Client: What surface does the binder cover on my target, the variant SH3 domain-containing protein from Rubritalea?

Target: MQYEATSDYEVIDRNPLAIKAGDTVKVGRRDEGWDGWVWVSTEDGRGSYVPEELLAEKHAEMGSDVAVTGEFTAKDLSIIKGEVVDCLKEVKGWLWCRNGSGVEGWLPAYLMRAL

Starting binder: SEEEKEEELRELLREAIEERDKELFKRLYREDPERFLAVIETLSDEELDRMASLLFNWIRSDPGGSVFREIFEAIKRKRR

Structure prediction before any mutation:
Amino acid sequence: MQYEATSDYEVIDRNPLAIKAGDTVKVGRRDEGWDGWVWVSTEDGRGSYVPEELLAEKHAEMGSDVAVTGEFTAKDLSIIKGEVVDCLKEVKGWLWCRNGSGVEGWLPAYLMRAL
Amino acid sequence: SEEEKEEELRELLREAIEERDKELFKRLYREDPERFLAVIETLSDEELDRMASLLFNWIRSDPGGSVFREIFEAIKRKRR
Repeated sequence: MQYEATSDYEVIDRNPLAIKAGDTVKVGRRDEGWDGWVWVSTEDGRGSYVPEELLAEKHAEMGSDVAVTGEFTAKDLSIIKGEVVDCLKEVKGWLWCRNGSGVEGWLPAYLMRAL
Repeated sequence: SEEEKEEELRELLREAIEERDKELFKRLYREDPERFLAVIETLSDEELDRMASLLFNWIRSDPGGSVFREIFEAIKRKRR
């Protein structure tokens, strides 16, 4: 499904979190107003909010180490207003897209329009 | 004065957006959330677009993401 950017989006994080099933992450805060997301971090200091379903124990306490049950990357995609991309999936307000150069990454749905 | 405080906040907010200064952005909101949100309503559409882009970069990548979500909701309300 194609989407068009309604504004520019430039990626700031050049070393995004990347985790896979079997990895261990440290659980951090849950944002009260952002249901279903939980902060996780890896030993190398990278971190991101991720869907809580990704964790083997999704109600784990802050500070505990938890196994990851699937693959996730916090890699975003840069885009300019008017650029069109293919949306491959949507997760909780974020679109995983592929641009014309074949590069994939997340884009916030708020900045995108379905064509 | 209140007018002076609003103008000072507006100038600092524009600086934070231009310099992509996450920590200044968070500080300005935390110090006076009501004035911060009122100032947001005085910004141009172009400034709001730049701010939204920054907010989405930070909202998932910062453990204090709730502050960015609140600011994002204020931007949505203005552009409604």

Consultant: It covers strands and loops rich in tryptophan and tyrosine, with acidic side chains among them. Every structure and outcome here is computed, with no laboratory measurement behind it.

Client: Take Asp49→Asn + Phe56→Leu + Asn57→Gln in the binder's fourth helix + Pro63→Glu in the following loop. On the target, Asp49 touches Ser7, Phe56 the patch around Trp94 and Pro108, Asn57 the Tyr9–Ile12 loop, and Pro63 Trp39 and Tyr49. What happens to binding?

Consultant: It is predicted to strengthen, making this the working design. Asn49 keeps Ser7, Leu56 leaves Tyr9 but keeps Trp94 and Pro108, and Gln57 still hydrogen-bonds to the Glu10 and Ile12 backbone. Glu63 adds a bond to the target's Arg29 backbone, which may help, though no swap is isolated.

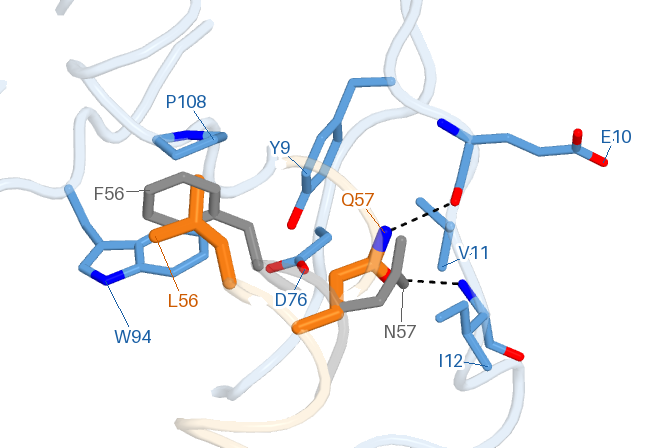
Asn57→Gln and Phe56→Leu near target Tyr9, Ile12 and Trp94, with old side chains gray, new ones orange and target residues blue. Only one of the repeated predictions is pictured each time, with dashes for its possible hydrogen bonds; the discussion ignores those that don't recur across predictions.

Client: Loop residue Asp62 grazes target Trp39 and Tyr49, and Lys76 in the fifth helix rests on target Tyr110. Can Asp62→Leu + Lys76→Tyr out-bind the working design?

Consultant: No, it is predicted to fall far short. Both replacements touch much the same residues, so they may add hydrophobic surface without burying it. The binder's Glu63 and Arg79 also lose hydrogen bonds.

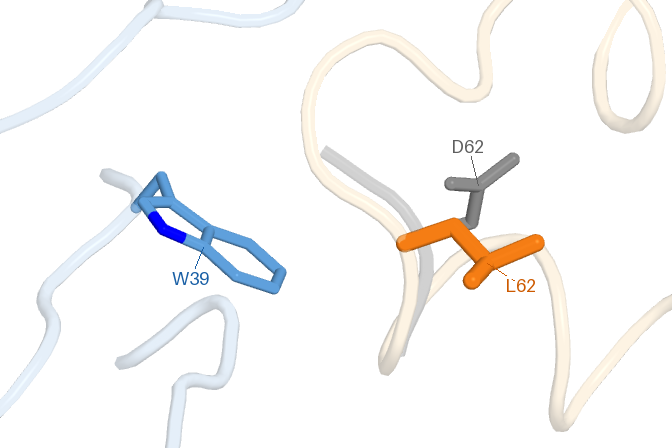
Asp62→Leu beside target Trp39.

Client: Ser53 in the fourth helix lies against target Tyr9, and Arg79 in the fifth hydrogen-bonds to target Tyr110. Is Ser53→Ala + Arg79→Gln harmful or helpful?

Consultant: Helpful, by prediction, so it becomes the working design. Both contacts persist, and the binder's Asn49 reaches target Leu111. Alanine favors helices and suits an aromatic neighbor, a possible contribution.

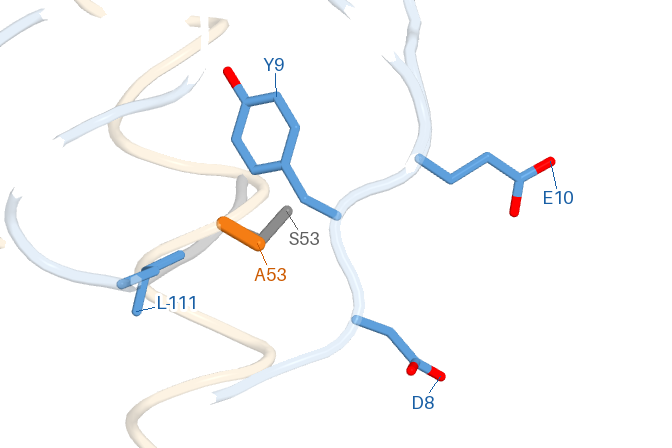
Ser53→Ala beside target Tyr9.

Client: Arg60 in the fourth helix lies on target Tyr49 and Trp94, bonds to the Ala74 backbone and forms a salt bridge with Asp76. Glu63 contacts target Arg29, Trp39 and Tyr49. What does Arg60→Leu + Glu63→Leu do?

Consultant: Predicted binding becomes much weaker. Leu60 fits among the aromatics but gives up Ala74 and Asp76, while Leu63 retains only Trp39. Losing polar contacts at both places together may be the cost.

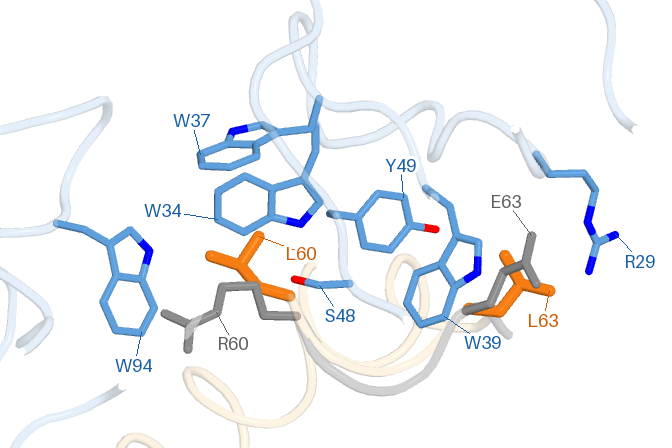
Arg60→Leu and Glu63→Leu near target Arg29, Trp39 and Trp94.

Client: Arg50 and Ile75 skim target Ser7 and Tyr110, respectively, and Leu54 touches target Ile12. Arg69, in the fifth helix, pairs with target Asp31 and covers Gly33 and Trp34. Can Arg50→Glu + Leu54→Ala + Arg69→Leu + Ile75→Trp beat the working design?

Consultant: No, it trails badly in the prediction. Trp75 settles on Tyr110, but Glu50 and Ala54 have no stable partners. Leu69 cannot pair with Asp31, and the binder's Arg20 loses target Glu10. Two missing salt bridges plausibly contribute.

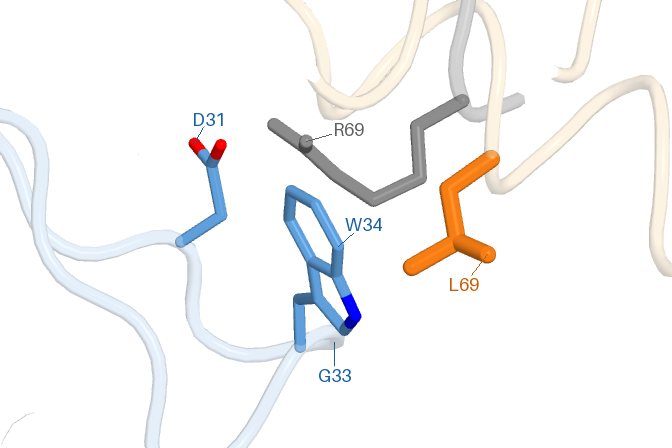
Arg69→Leu near target Asp31, Gly33 and Trp34.

Client: Leu56 sits on target Trp94 and Pro108, and Phe72 in the fifth helix on target Tyr110. Does Leu56→Lys + Phe72→Leu hurt or help?

Consultant: It is expected to hurt greatly, and no reliable binding arrangement emerges. A charge against that nonpolar patch could be responsible, as could losing the ring at 72.

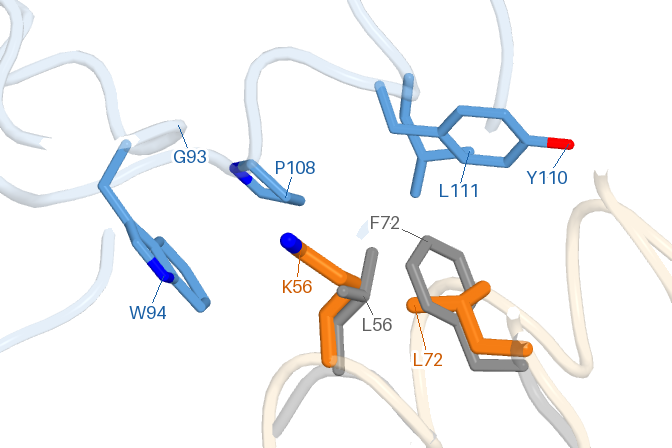
Leu56→Lys and Phe72→Leu near target Trp94, Pro108 and Tyr110.

Client: How does Leu54→Ala + Arg60→Lys affect binding, given Leu54's contact with target Ile12 and Arg60's with target Tyr49, Ala74, Asp76 and Trp94?

Consultant: Modelled binding weakens. Ala54 hardly reaches Ile12. Lys60 keeps Asp76 and Trp94 but loses Tyr49 and Ala74, suggesting that positive charge alone does not reproduce arginine's fit.

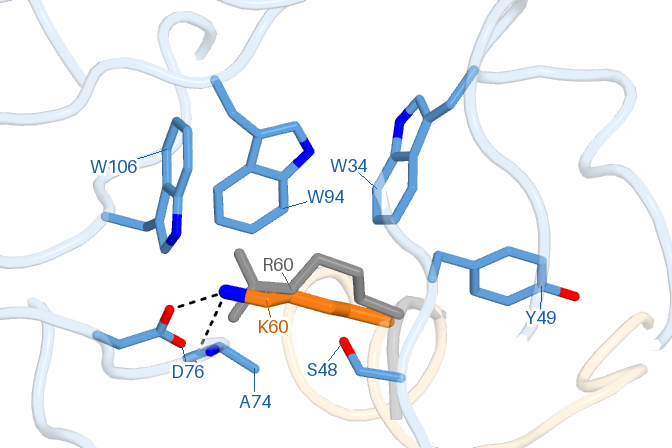
Arg60→Lys near target Tyr49, Asp76 and Trp94.

Client: Can Arg60→Leu + Gly64→Gln outdo the working design? Arg60 has its bridge to target Asp76, while Gly64, in the loop, only brushes target Arg29.

Consultant: No, they are predicted to tie, and the working design stays. Leu60 lies on target Trp37 and Trp94 and keeps the backbone bond with Tyr49, while Gln64 hydrogen-bonds to Arg29. Either that new bond compensates, or the earlier Leu60 design suffered mainly from Leu63.

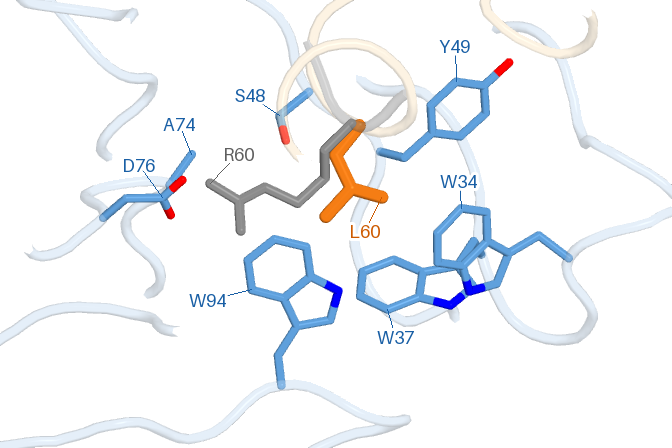
Arg60→Leu near target Trp37, Asp76 and Trp94.

Client: Leu56 and Arg60 share target Trp94, with Leu56 also on Pro108. Is Leu56→Met + Arg60→Ile good or bad for the complex?

Consultant: Very bad, according to the prediction. Met56 keeps the same partners, and Ile60 lies among four target aromatics without the Asp76 bridge. Leu60 lacked that bridge in the tie too, so contacts explain little. Isoleucine's branching near the backbone may suit this helix poorly.

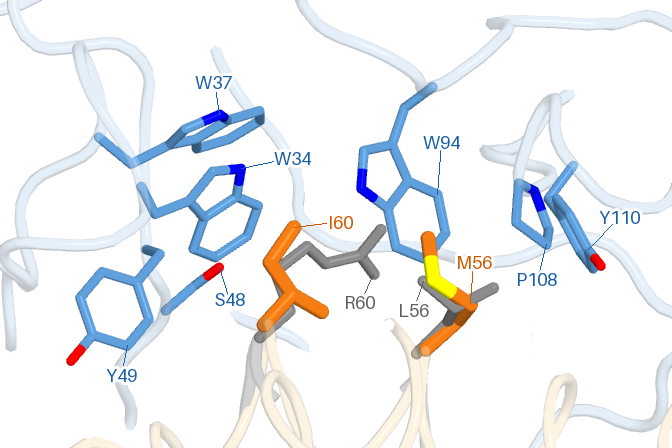
Arg60→Ile and Leu56→Met near target Trp37, Trp94 and Pro108.

Client: On the target, Asn49 touches Ser7 and Leu111, Gln57 bonds to the Glu10 and Ile12 backbone, Trp58 meets Ile12, and Glu63 meets Arg29, Trp39 and Tyr49. What follows from Asn49→Met + Gln57→Phe + Trp58→Met + Glu63→Phe?

Consultant: Much weaker predicted binding, with no trustworthy placement of the binder. Phenylalanine cannot make the side-chain hydrogen bonds of Gln57 or Glu63, one possible cause among four swaps.

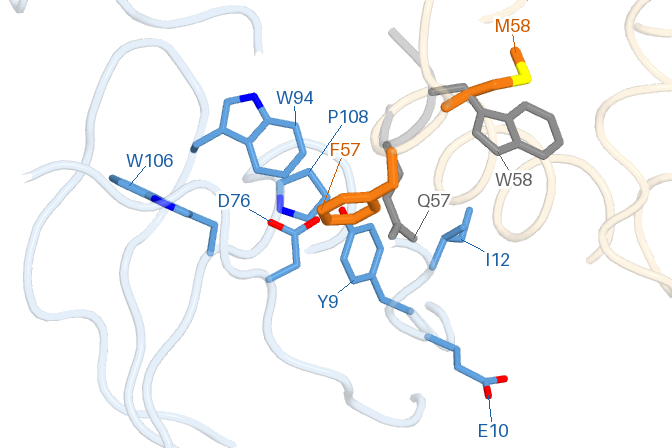
Gln57→Phe and Trp58→Met laid onto the earlier design's pose, near target Tyr9 and Ile12.

Client: Can Leu54→Tyr + Leu56→Ile + Gln57→Tyr + Gln79→Tyr bind better than the working design? Leu54 and Gln57 meet target Ile12, Leu56 target Trp94 and Pro108, and Gln79 target Tyr110.

Consultant: No, the prediction puts it far behind, and its docking is uncertain. Two new rings may crowd the target's Ile12 loop while displacing glutamine's hydrogen bonds.

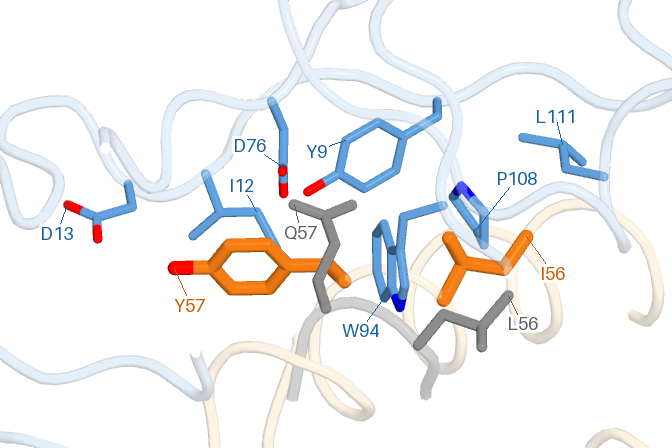
Gln57→Tyr and Leu56→Ile near target Tyr9, Ile12 and Trp94.

Client: In the fourth helix, Leu54 touches target Ile12 and Ile59 touches target Trp34. Is Leu54→Val + Ile59→Met harmful or helpful?

Consultant: It is predicted to help, and becomes the working design. Both keep their partners, while the binder's Arg60 gains Trp34 and Leu56 regains target Leu111. Flexible methionine may let the helix settle better, though valine could contribute too.

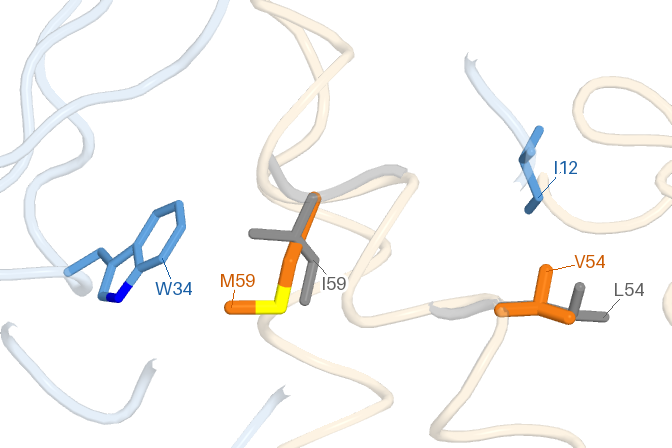
Ile59→Met and Leu54→Val near target Trp34 and Ile12.

Client: Arg20, in a binder loop, pairs with target Glu10 and touches Ile12. Arg60 pairs with target Asp76 amid the aromatics. What is the effect of Arg20→Ala + Arg60→Gln?

Consultant: Computed binding becomes weaker. Ala20 keeps Ile12 and Gln60 keeps target Trp34 and Trp94, but both salt bridges vanish. Removing two positive charges facing acidic residues is a likely reason.

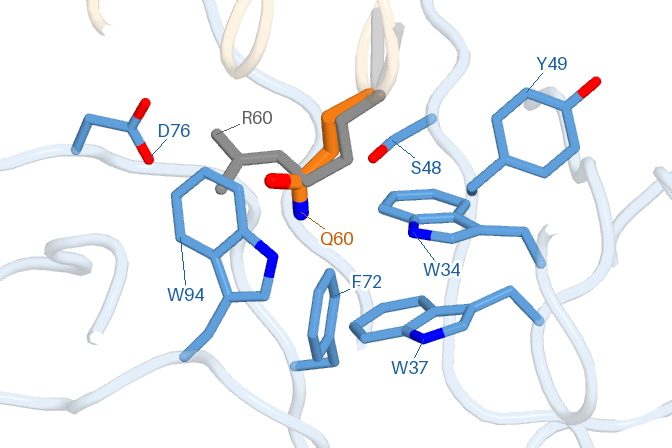
Arg60→Gln near target Trp34, Asp76 and Trp94.

Client: Leu56 now touches target Trp94, Pro108 and Leu111, and Arg69 still pairs with target Asp31. Can Leu56→Trp + Arg69→Lys out-bind the working design?

Consultant: No, it is expected to fall short. Trp56 adds target Gly93 and Tyr110 but leaves Leu111. Lys69 bonds to the target's Gly33 backbone and misses Asp31. The extra bulk may fit poorly, or fail to offset the lost bridge.

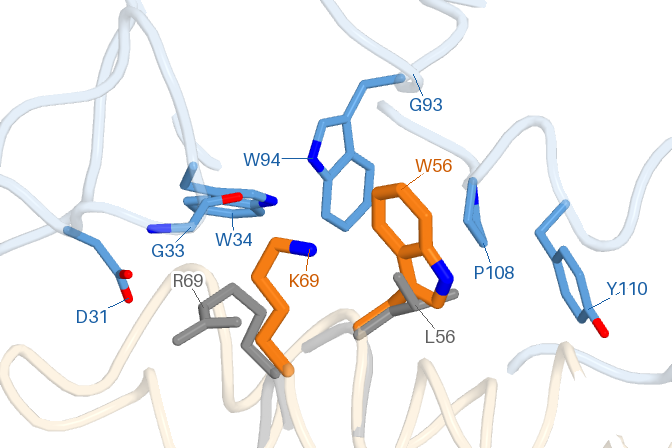
Leu56→Trp and Arg69→Lys near target Trp94, Pro108 and Asp31.

Client: Arg20 has its bridge to target Glu10, and Gln79 its hydrogen bond to target Tyr110. Does Arg20→Val + Gln79→Phe help or harm?

Consultant: The prediction says harm. Val20 touches only target Ile12, and Phe79 scarcely meets Tyr110. Each loses a polar interaction with little in return, which probably accounts for it.

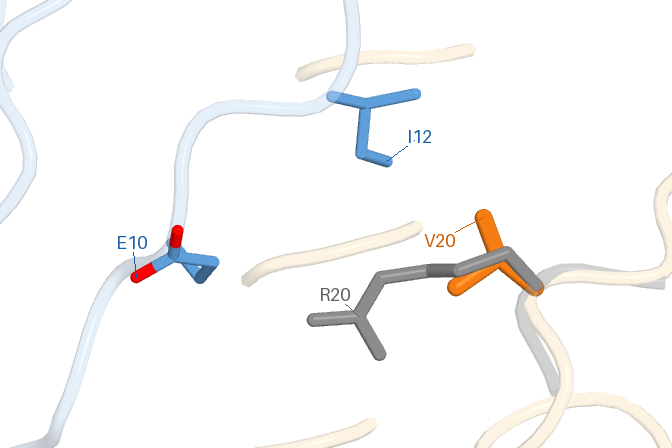
Arg20→Val near target Glu10 and Ile12.

Client: Gln57 holds the target's Glu10 and Ile12 backbone, and Phe72 leans on target Tyr110. What does Gln57→Val + Phe72→Val do to binding?

Consultant: It weakens sharply in the model. Val57 touches only target Tyr9, and Val72 has no lasting contact. Valine seems too short for either role, and its side chain cannot hydrogen-bond.

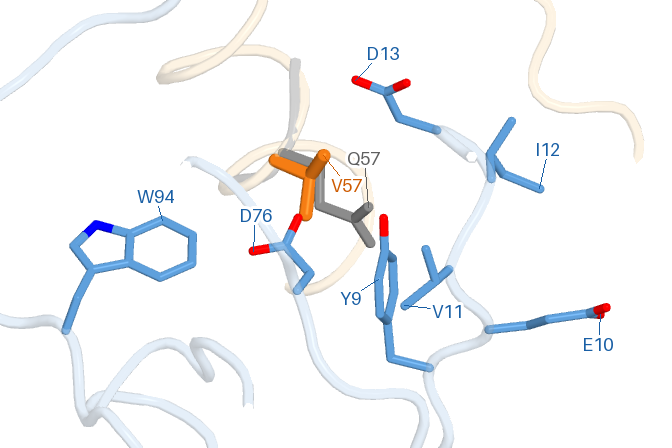
Gln57→Val near target Tyr9, Glu10 and Ile12.

Client: Glu63 contacts target Arg29, Trp39 and Tyr49, and Lys76 lies on target Tyr110. Can Glu63→Ser + Lys76→Glu surpass the working design?

Consultant: No, it is a predicted tie, so neither swap is kept. Ser63 loses Arg29 but retains Trp39 and the Tyr49 bond, and Glu76 stays on Tyr110. The Arg29 contact therefore looks dispensable here.

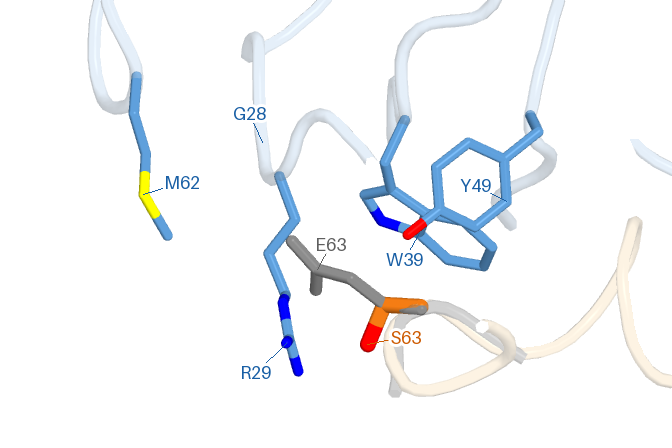
Glu63→Ser near target Arg29, Trp39 and Tyr49.

Client: Asn49 sits by target Ser7 and Leu111, and Glu63 bonds to target Arg29 and Tyr49. Is Asn49→Trp + Glu63→Phe harmful or helpful?

Consultant: Very harmful, as modelled. Trp49 adds target Tyr110, and Phe63 spreads over target Gly28, Arg29 and Trp39 without either hydrogen bond. The binder's Arg60 and Arg69 also lose some packing, so the large rings may push it out of position.

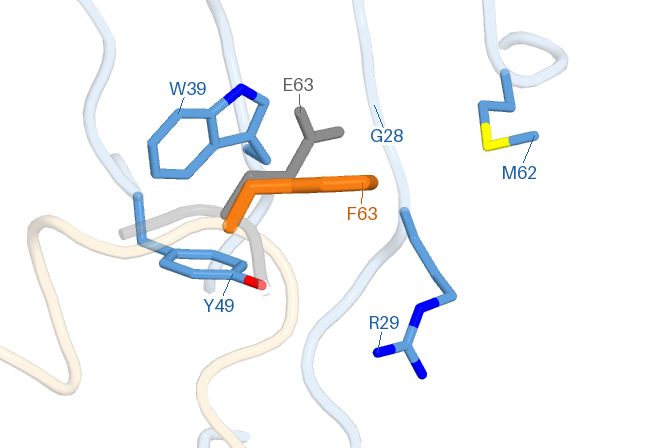
Glu63→Phe near target Gly28, Arg29 and Trp39.

Client: Which design comes out best overall?

Consultant: The one carrying Asp49→Asn + Ser53→Ala + Leu54→Val + Phe56→Leu + Asn57→Gln + Ile59→Met + Pro63→Glu + Arg79→Gln. It is predicted to bind far better than the start, with a confidently modelled interface.

Its sequence: SEEEKEEELRELLREAIEERDKELFKRLYREDPERFLAVIETLSDEELNRMAAVLLQWMRSDEGGSVFREIFEAIKRKQR

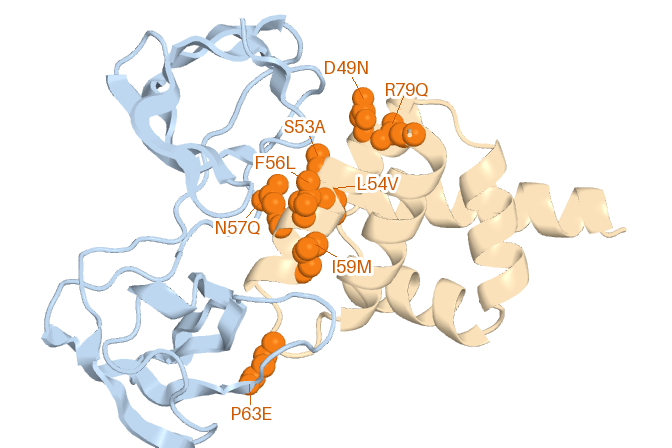
The final complex, with the target pale blue, the binder pale orange and side chains that differ from the start as orange spheres.

Client: So what does this target want from a binder?

Consultant: The predictions favor a fourth helix with modest nonpolar side chains: Ala53 on target Tyr9, Val54 on Ile12, Leu56 on Trp94 and Pro108, and Met59 on Trp34. Binder position 57 suits an amide that hydrogen-bonds to the target's loop backbone. Arginines at 20, 60 and 69 meet target Glu10, Asp76 and Asp31, although leucine at 60 ties when accompanied by Gln64. Polar residues suit 49 and 63, while Phe72 and Gln79 engage target Tyr110.

The predictions discourage large hydrophobic side chains at 49 and 63, nonpolar or aromatic ones at 57, a charge at 56, and shrinking Phe72. Because the swaps come in groups, each preference remains an inference.